# An antibody against a Morganella Sel1 repeat protein

Start with an arginine on a loop, right beside a tyrosine, offering a positive charge next to an aromatic ring. Both belong to our target, a Sel1 repeat family protein from Morganella, at a site otherwise built mostly of helices.

Here is the target: MQNIELLNIKAIQGETNAQFLLGTLYLTGRYGVKKDIEKGKYYLRIAAGKGDSDAKRFLALQYYNEKDYIEFLTLFYEYCRDIIEQSAE

And here is the starting antibody Fv: VH: EVQLVESGGGLVQPGRSLRLSCTTSGFTFSNYQMSWFRQAPGKGLEWVGFIQNEYLSYTAEYAAFVKGRFTISRDDSRSIAYLQMTSLKPEDTAVYYCSRENFRFFYYDYWGQGTLVTVSS VL: DILMTQTPLSLSVTPGQPASISCKSSQSLNQGDPFTYLYWYLQKPGQSPQLLIYEVSYRLSGVPERFSGSGSGTDFTLKIRRVEAEDVGVYYCMQDKDHRPTFGQGTKVEIK

Predicted structure:
């Protein structure tokens, strides 16, 4: 088992970077983490809900791959809105 | 500005040891996986190994050719990564680079300028 | 480890003409993963490697639009639509599917 105990603790404590990283590792299986799409989505949704634009992008890509195009479009529009707001700032 | 600077290279005899340092600045070092790469004179690029950040318990991985001879470590308080090389062979002659992996996109975006290690009698 | 094979190993190009570099992996890079860990680097003479393309086809910020990447599975291609003098150097493909990166042999691009 890949040692992700500290990452889990940080994600539970609410660190957005930890939530993003843990979500992407569960989604991809990278670094030997056992792939778990639902846990990946769970943590990425939390990060996205806090305004993490990369989490919105990752979730959108995952929904597109699943052919959930309504969810894809919802997140993609939120991502595009974020990019526009960051540029206007 | 993100900077990585390798140091500690030089001429060493076969069988000896050498420690390389990768001194970094301009980013939160503790968030990044750090890798070492090498390039023999006139040859292509070759991955040496990496060390993970704190979230992933500083786990290290090495290329097969290392065969236990090299150890990668890091000091997050000083933002420095290290490559400890032992039992050096002439085929280890190369420019050694360090680079960071961007954990958002899983790519190596910034590389140091390299330090030359020459293993020769 | 995954072997990466580049062709050609050397390429002489007239300025303004296209260039194309092929990269083949010994096993599929995108099976069972939403990410394809395939990258292209350029090493200009006397410089460190610089990342051009990540995830097969995405240009890093600041990379000119004349560079494009494509491919899937085991076959990948980097294209330069109109080669400029500043594009000379050695191009490497790299894979990082299982966190053990391996590079192709490199393709030297020269202006003739």

All structures and binding effects here come from a predictive model, with nothing measured at the bench. Antibody residues carry HC or LC, for heavy or light chain, and are numbered sequentially along each; unprefixed residues are the target's.

Our arginine and tyrosine are R30 and Y31. At the outset, HC E101 and LC D96 form salt bridges with R30, while CDR-H2 lies against L6, L7 and K10.

## The heavy-chain loops and the target's helices

We begin with HC N31->E + HC S57->G, and predicted affinity is essentially unchanged. The glutamate in CDR-H1 gains a hydrogen bond to N17, while the glycine in CDR-H2 gives up most of serine's contact with N3. Perhaps the two cancel. The starting design remains the current lead.

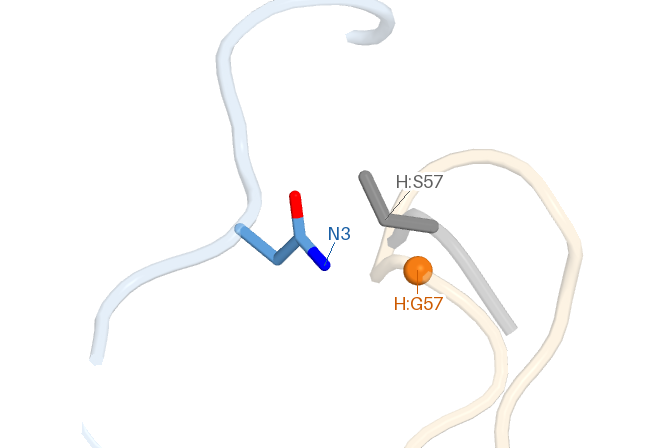
HC S57->G is shown beside N3, with the old side chain gray, the new orange and target residues blue. Here and below, any dashes link polar atoms that lie close in one sampled model; the text counts only contacts that most of the models share.

Next, HC R104->I + HC F106->L is predicted to weaken binding severely. In CDR-H3, the arginine pairs with D52 and D54, hydrogen-bonds to N17 and rests on F20, while the phenylalanine lies against R30. The mutant cannot be placed reliably, so we can only infer that isoleucine poorly suits that acidic patch.

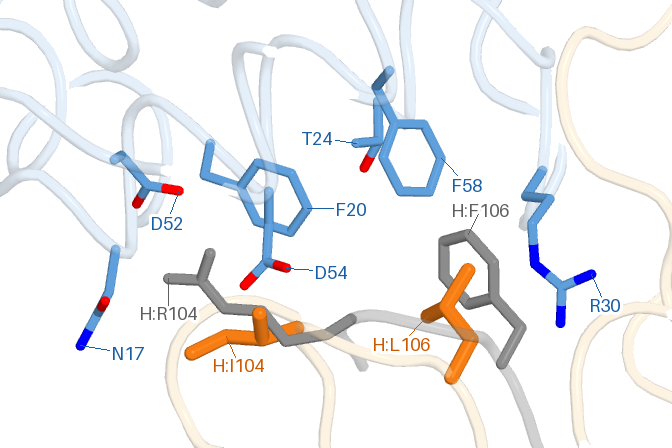
HC R104->I + HC F106->L appears with N17, F20, R30, D52 and D54.

With HC E54->F + HC F103->P, computed binding stays about level. HC position 54 touches L6 either way. Proline loses the ring's packing against N17, F20 and L21, but HC F105 picks up D54 and F58, which may compensate. We keep neither mutation.

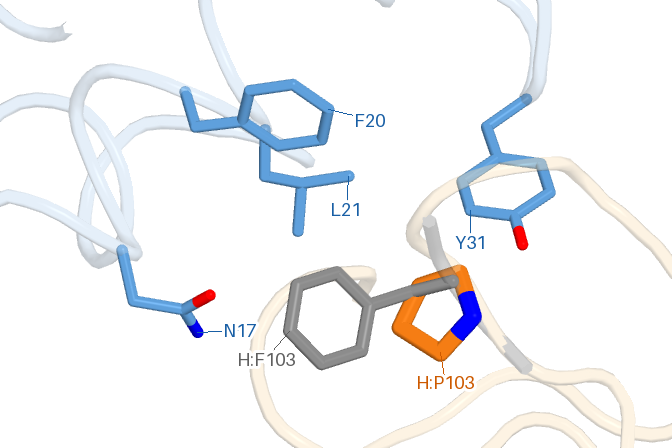
HC F103->P is drawn among N17, F20, L21 and Y31.

The mutant HC L56->F + HC E101->F + HC R104->Y is computed to be unfavorable. HC F56 adds contact with Q2, but the other new rings cannot replace the salt bridges to R30, D52 and D54. The antibody shifts, and the tyrosine ends up against T24, T28, F58 and L61. With so much moving, we cannot blame one mutation.

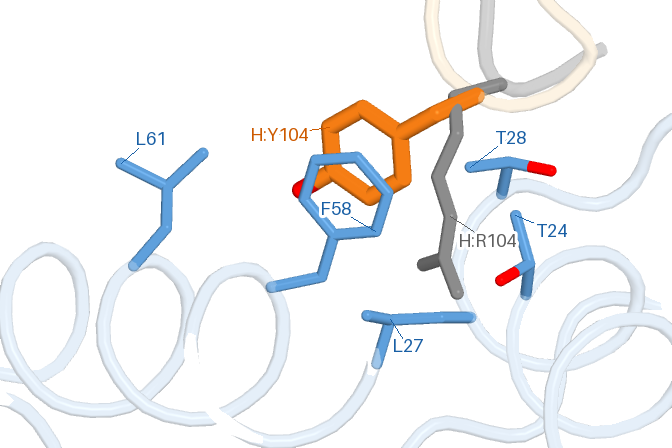
HC R104->Y is shown near T24, T28, F58 and L61, with the old binder laid onto the new pose.

For HC Y55->F + HC R104->Y, predicted affinity decreases sharply. Without its hydroxyl, HC position 55 loses the hydrogen bond to E15. HC Y104 keeps arginine's contacts with N17 and F20, yet has no charge to offer D52 and D54. That suggests filling this space is not enough, although the lost hydroxyl may also matter.

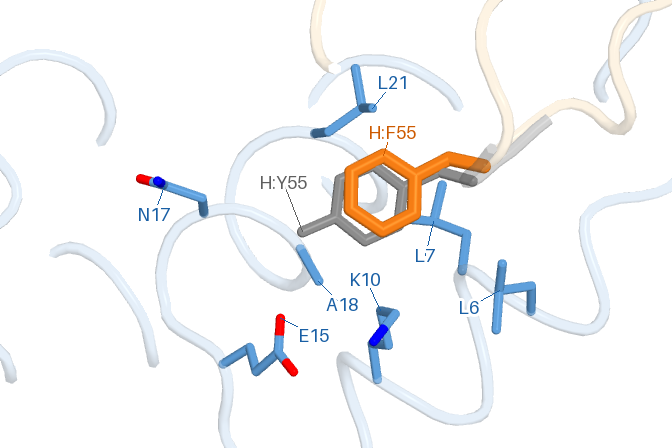
HC Y55->F appears with L6, L7, K10 and E15.

## CDR-H2 and the light-chain loops

Now take HC N53->I + LC K97->L, which is predicted to strengthen binding. The direct contacts hardly explain it: isoleucine only grazes L21, and leucine, like the lysine before it, only brushes R30. Elsewhere, HC S57 gains a hydrogen bond to the backbone of N3, and the LC G32 backbone gains one to N65, so the loops may settle differently. This mutant becomes the current lead.

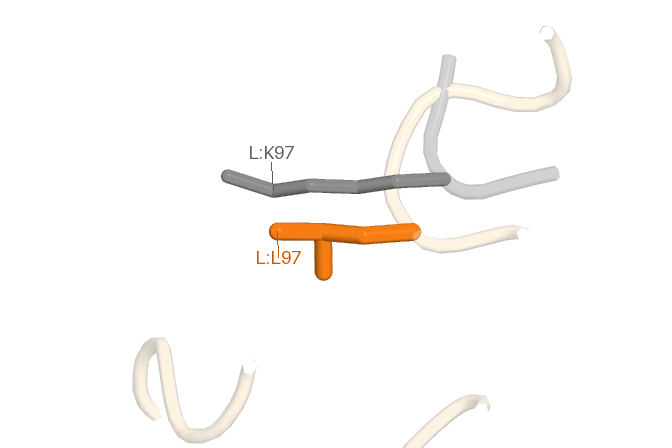
LC K97->L is shown with no target residue near enough to draw.

On that background, HC Y55->E + LC H99->G is computed to be favorable. Glutamate trades the hydrogen bond to E15 for a salt bridge with K10, still lying along L6 and L7. In CDR-L3, glycine gives up histidine's packing against Y31, which HC Q33 and HC F50 now engage. Either the charge pair or the extra room could help, and both mutations join the current lead.

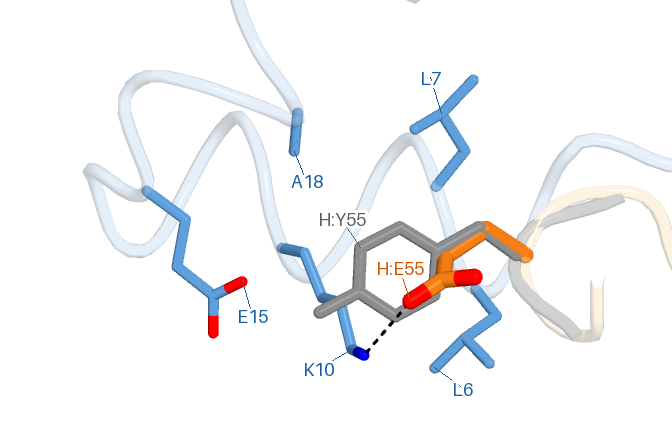
HC Y55->E is drawn with L6, L7, K10 and E15.

HC L56->F + HC S57->T + LC E55->D is predicted to impair binding greatly. Phenylalanine reaches I4 and L7 but loses the backbone hydrogen bond to Q2, and threonine drops serine's bond to N3. In CDR-L2, aspartate is apparently too short to keep the salt bridge with R57. The added hydrophobic contact seems not to repay these polar losses.

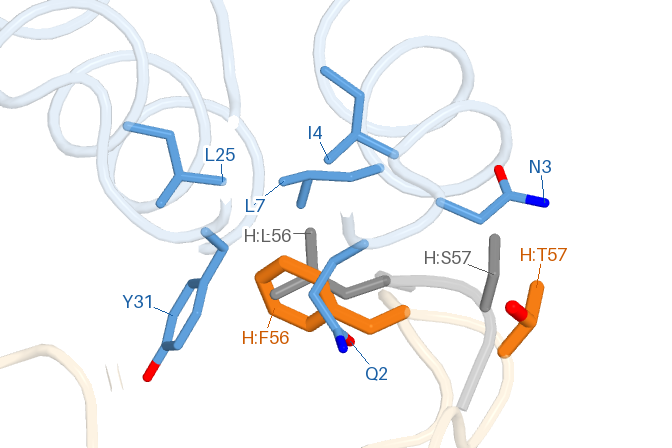
HC L56->F + HC S57->T appears beside Q2, N3, I4, L7 and L25.

With HC L56->V + LC E55->L, predicted affinity decreases. Valine still touches Q2, but without the backbone hydrogen bond or leucine's reach to L25. The uncharged LC L55 lets go of R57. Either loss could contribute.

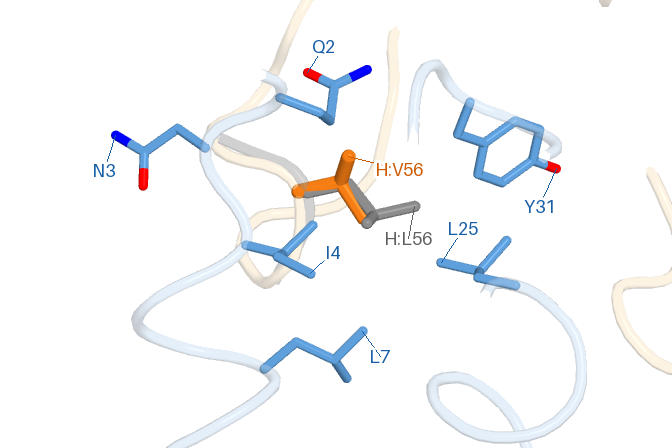
HC L56->V is shown with Q2, N3 and L25.

## Around R30, Y31 and the neighboring helices

HC E55->Y + LC G99->D is computed to be roughly neutral. The restored tyrosine exchanges the K10 salt bridge for a hydrogen bond to E15, while aspartate pairs with R30 and bonds to the backbone of Y31. A gain may offset a loss, or both may matter little. The current lead stands.

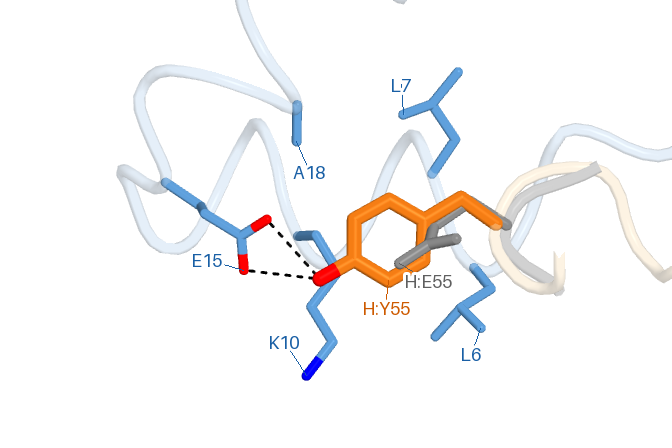
HC E55->Y is drawn beside L6, L7, K10 and E15.

The pair LC D96->W + LC G99->F is predicted to weaken binding. Both rings lie against Y31, and the backbone hydrogen bond to R30 survives. But R30 loses its salt bridges to LC D96 and HC E101, so the likely cost is crowding a charge while removing its partners.

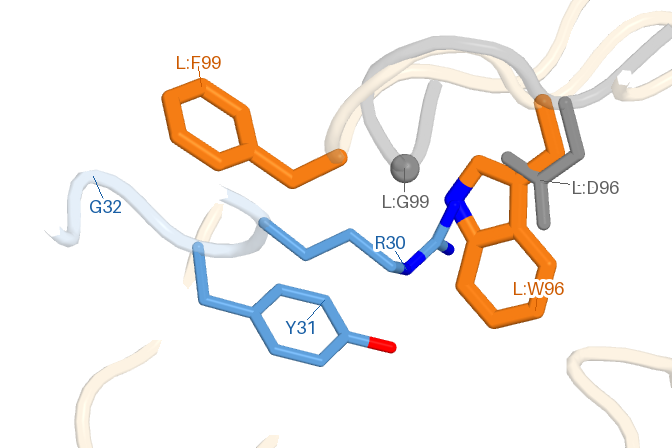
LC D96->W + LC G99->F appears with the target's R30, Y31 and G32.

HC L56->V + HC F103->E is computed to be unfavorable. Valine again loses the bond to Q2 and most contact with L25. Glutamate gives up the ring's packing against F20 and L21, a hydrophobic surface that probably offers a carboxylate little.

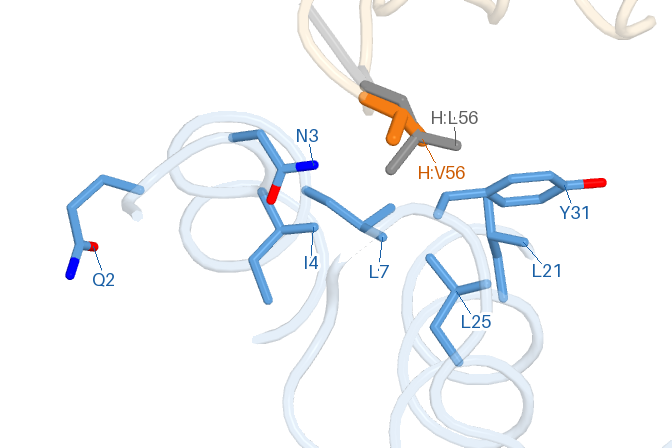
HC L56->V is shown among Q2, N3, I4, L25 and Y31.

Then HC I53->M + LC Y37->E + LC E55->D is predicted to impair binding. Methionine, like isoleucine, only skims L21. The CDR-L1 glutamate adds a salt bridge where tyrosine simply leaned on R30, but aspartate loses R57, and HC Q33 and HC F50 stop packing against Y31. Another acid at R30 evidently does not guarantee a net gain.

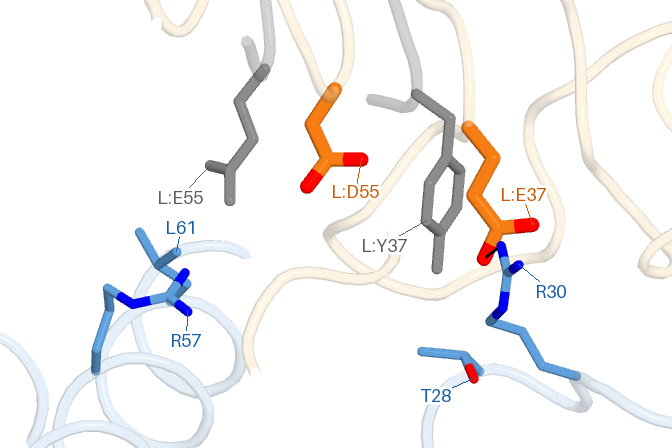
LC Y37->E + LC E55->D is drawn with T28, R30, R57 and L61.

For HC E101->D + HC F103->M + LC E55->Y, predicted affinity hardly moves. Aspartate keeps the hydrogen bond to Y31 but loses R30, methionine keeps L21 but loses F20, and tyrosine leaves R57. New HC F105 contacts with D54 and F58 may compensate. So neither lost salt bridge looks indispensable, though we keep the current lead.

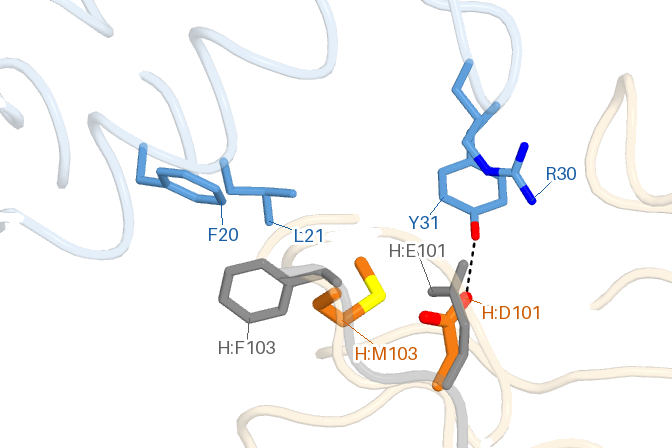
HC F103->M + HC E101->D appears with F20, L21, R30 and Y31.

With HC Q33->M + HC E101->M + LC F35->V, predicted affinity increases. The methionines give up hydrogen bonds to Y31 and a salt bridge to R30; HC M33 still lies against Y31, while HC M101 scarcely reaches it. The smaller valine keeps contact with F58, and its neighbor LC P34 gains Q62. Burying fewer polar groups may cost less in shed water, but the contacts do not settle the cause. All three mutations are kept.

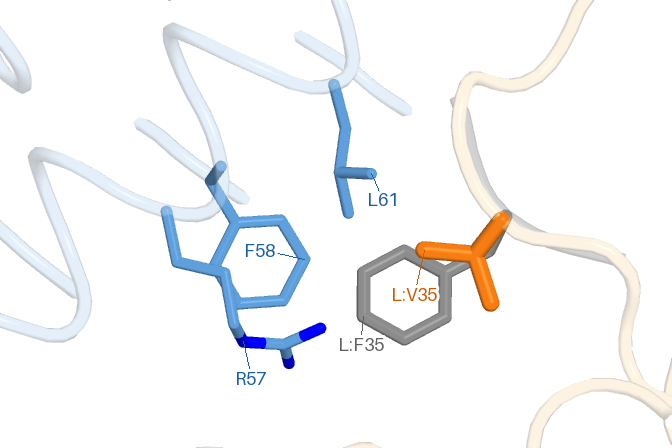
LC F35->V is shown beside R57, F58 and L61.

## The whole interface

That mutant is our overall best, with a large predicted improvement over the start. It carries HC Q33->M + HC N53->I + HC Y55->E + HC E101->M + LC F35->V + LC K97->L + LC H99->G.

Here is its sequence: VH: EVQLVESGGGLVQPGRSLRLSCTTSGFTFSNYMMSWFRQAPGKGLEWVGFIQIEELSYTAEYAAFVKGRFTISRDDSRSIAYLQMTSLKPEDTAVYYCSRMNFRFFYYDYWGQGTLVTVSS VL: DILMTQTPLSLSVTPGQPASISCKSSQSLNQGDPVTYLYWYLQKPGQSPQLLIYEVSYRLSGVPERFSGSGSGTDFTLKIRRVEAEDVGVYYCMQDLDGRPTFGQGTKVEIK

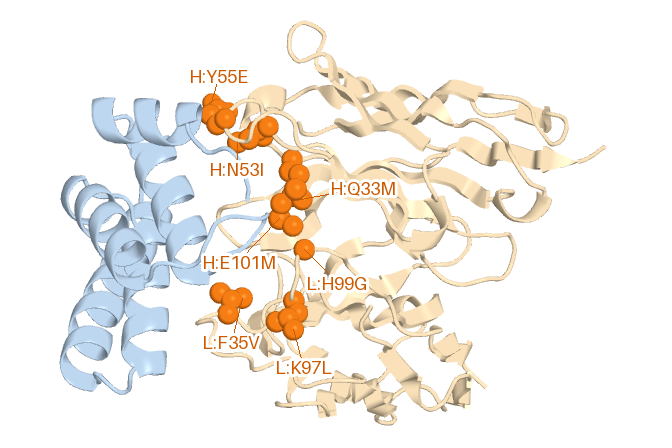
The final complex has the target in pale blue, the binder in pale orange and side chains that differ from the start as orange spheres.

So what does this target want? The mutations always come in groups, so each lesson is an inference. The predictions favor arginine at HC 104, facing D52 and D54, and aspartate at LC 96, facing R30. Around Y31 they favor nonpolar side chains: methionine at HC 33 and phenylalanine at HC 50 and HC 106. HC 101 needs no charge, HC 103 tolerates several nonpolar residues, and valine suffices at LC 35 against F58.

In CDR-H2, they favor leucine at HC 56 and serine at HC 57, holding Q2 and N3. HC 55 suits glutamate for K10, or tyrosine for E15 when paired with LC D99. Glutamate at LC 55 reaches R57, though it can be spared in some company.

The predictions argue against removing the charge at HC 104, swapping HC L56 for phenylalanine or valine, and surrounding R30 with bulky rings at the expense of its acidic partners.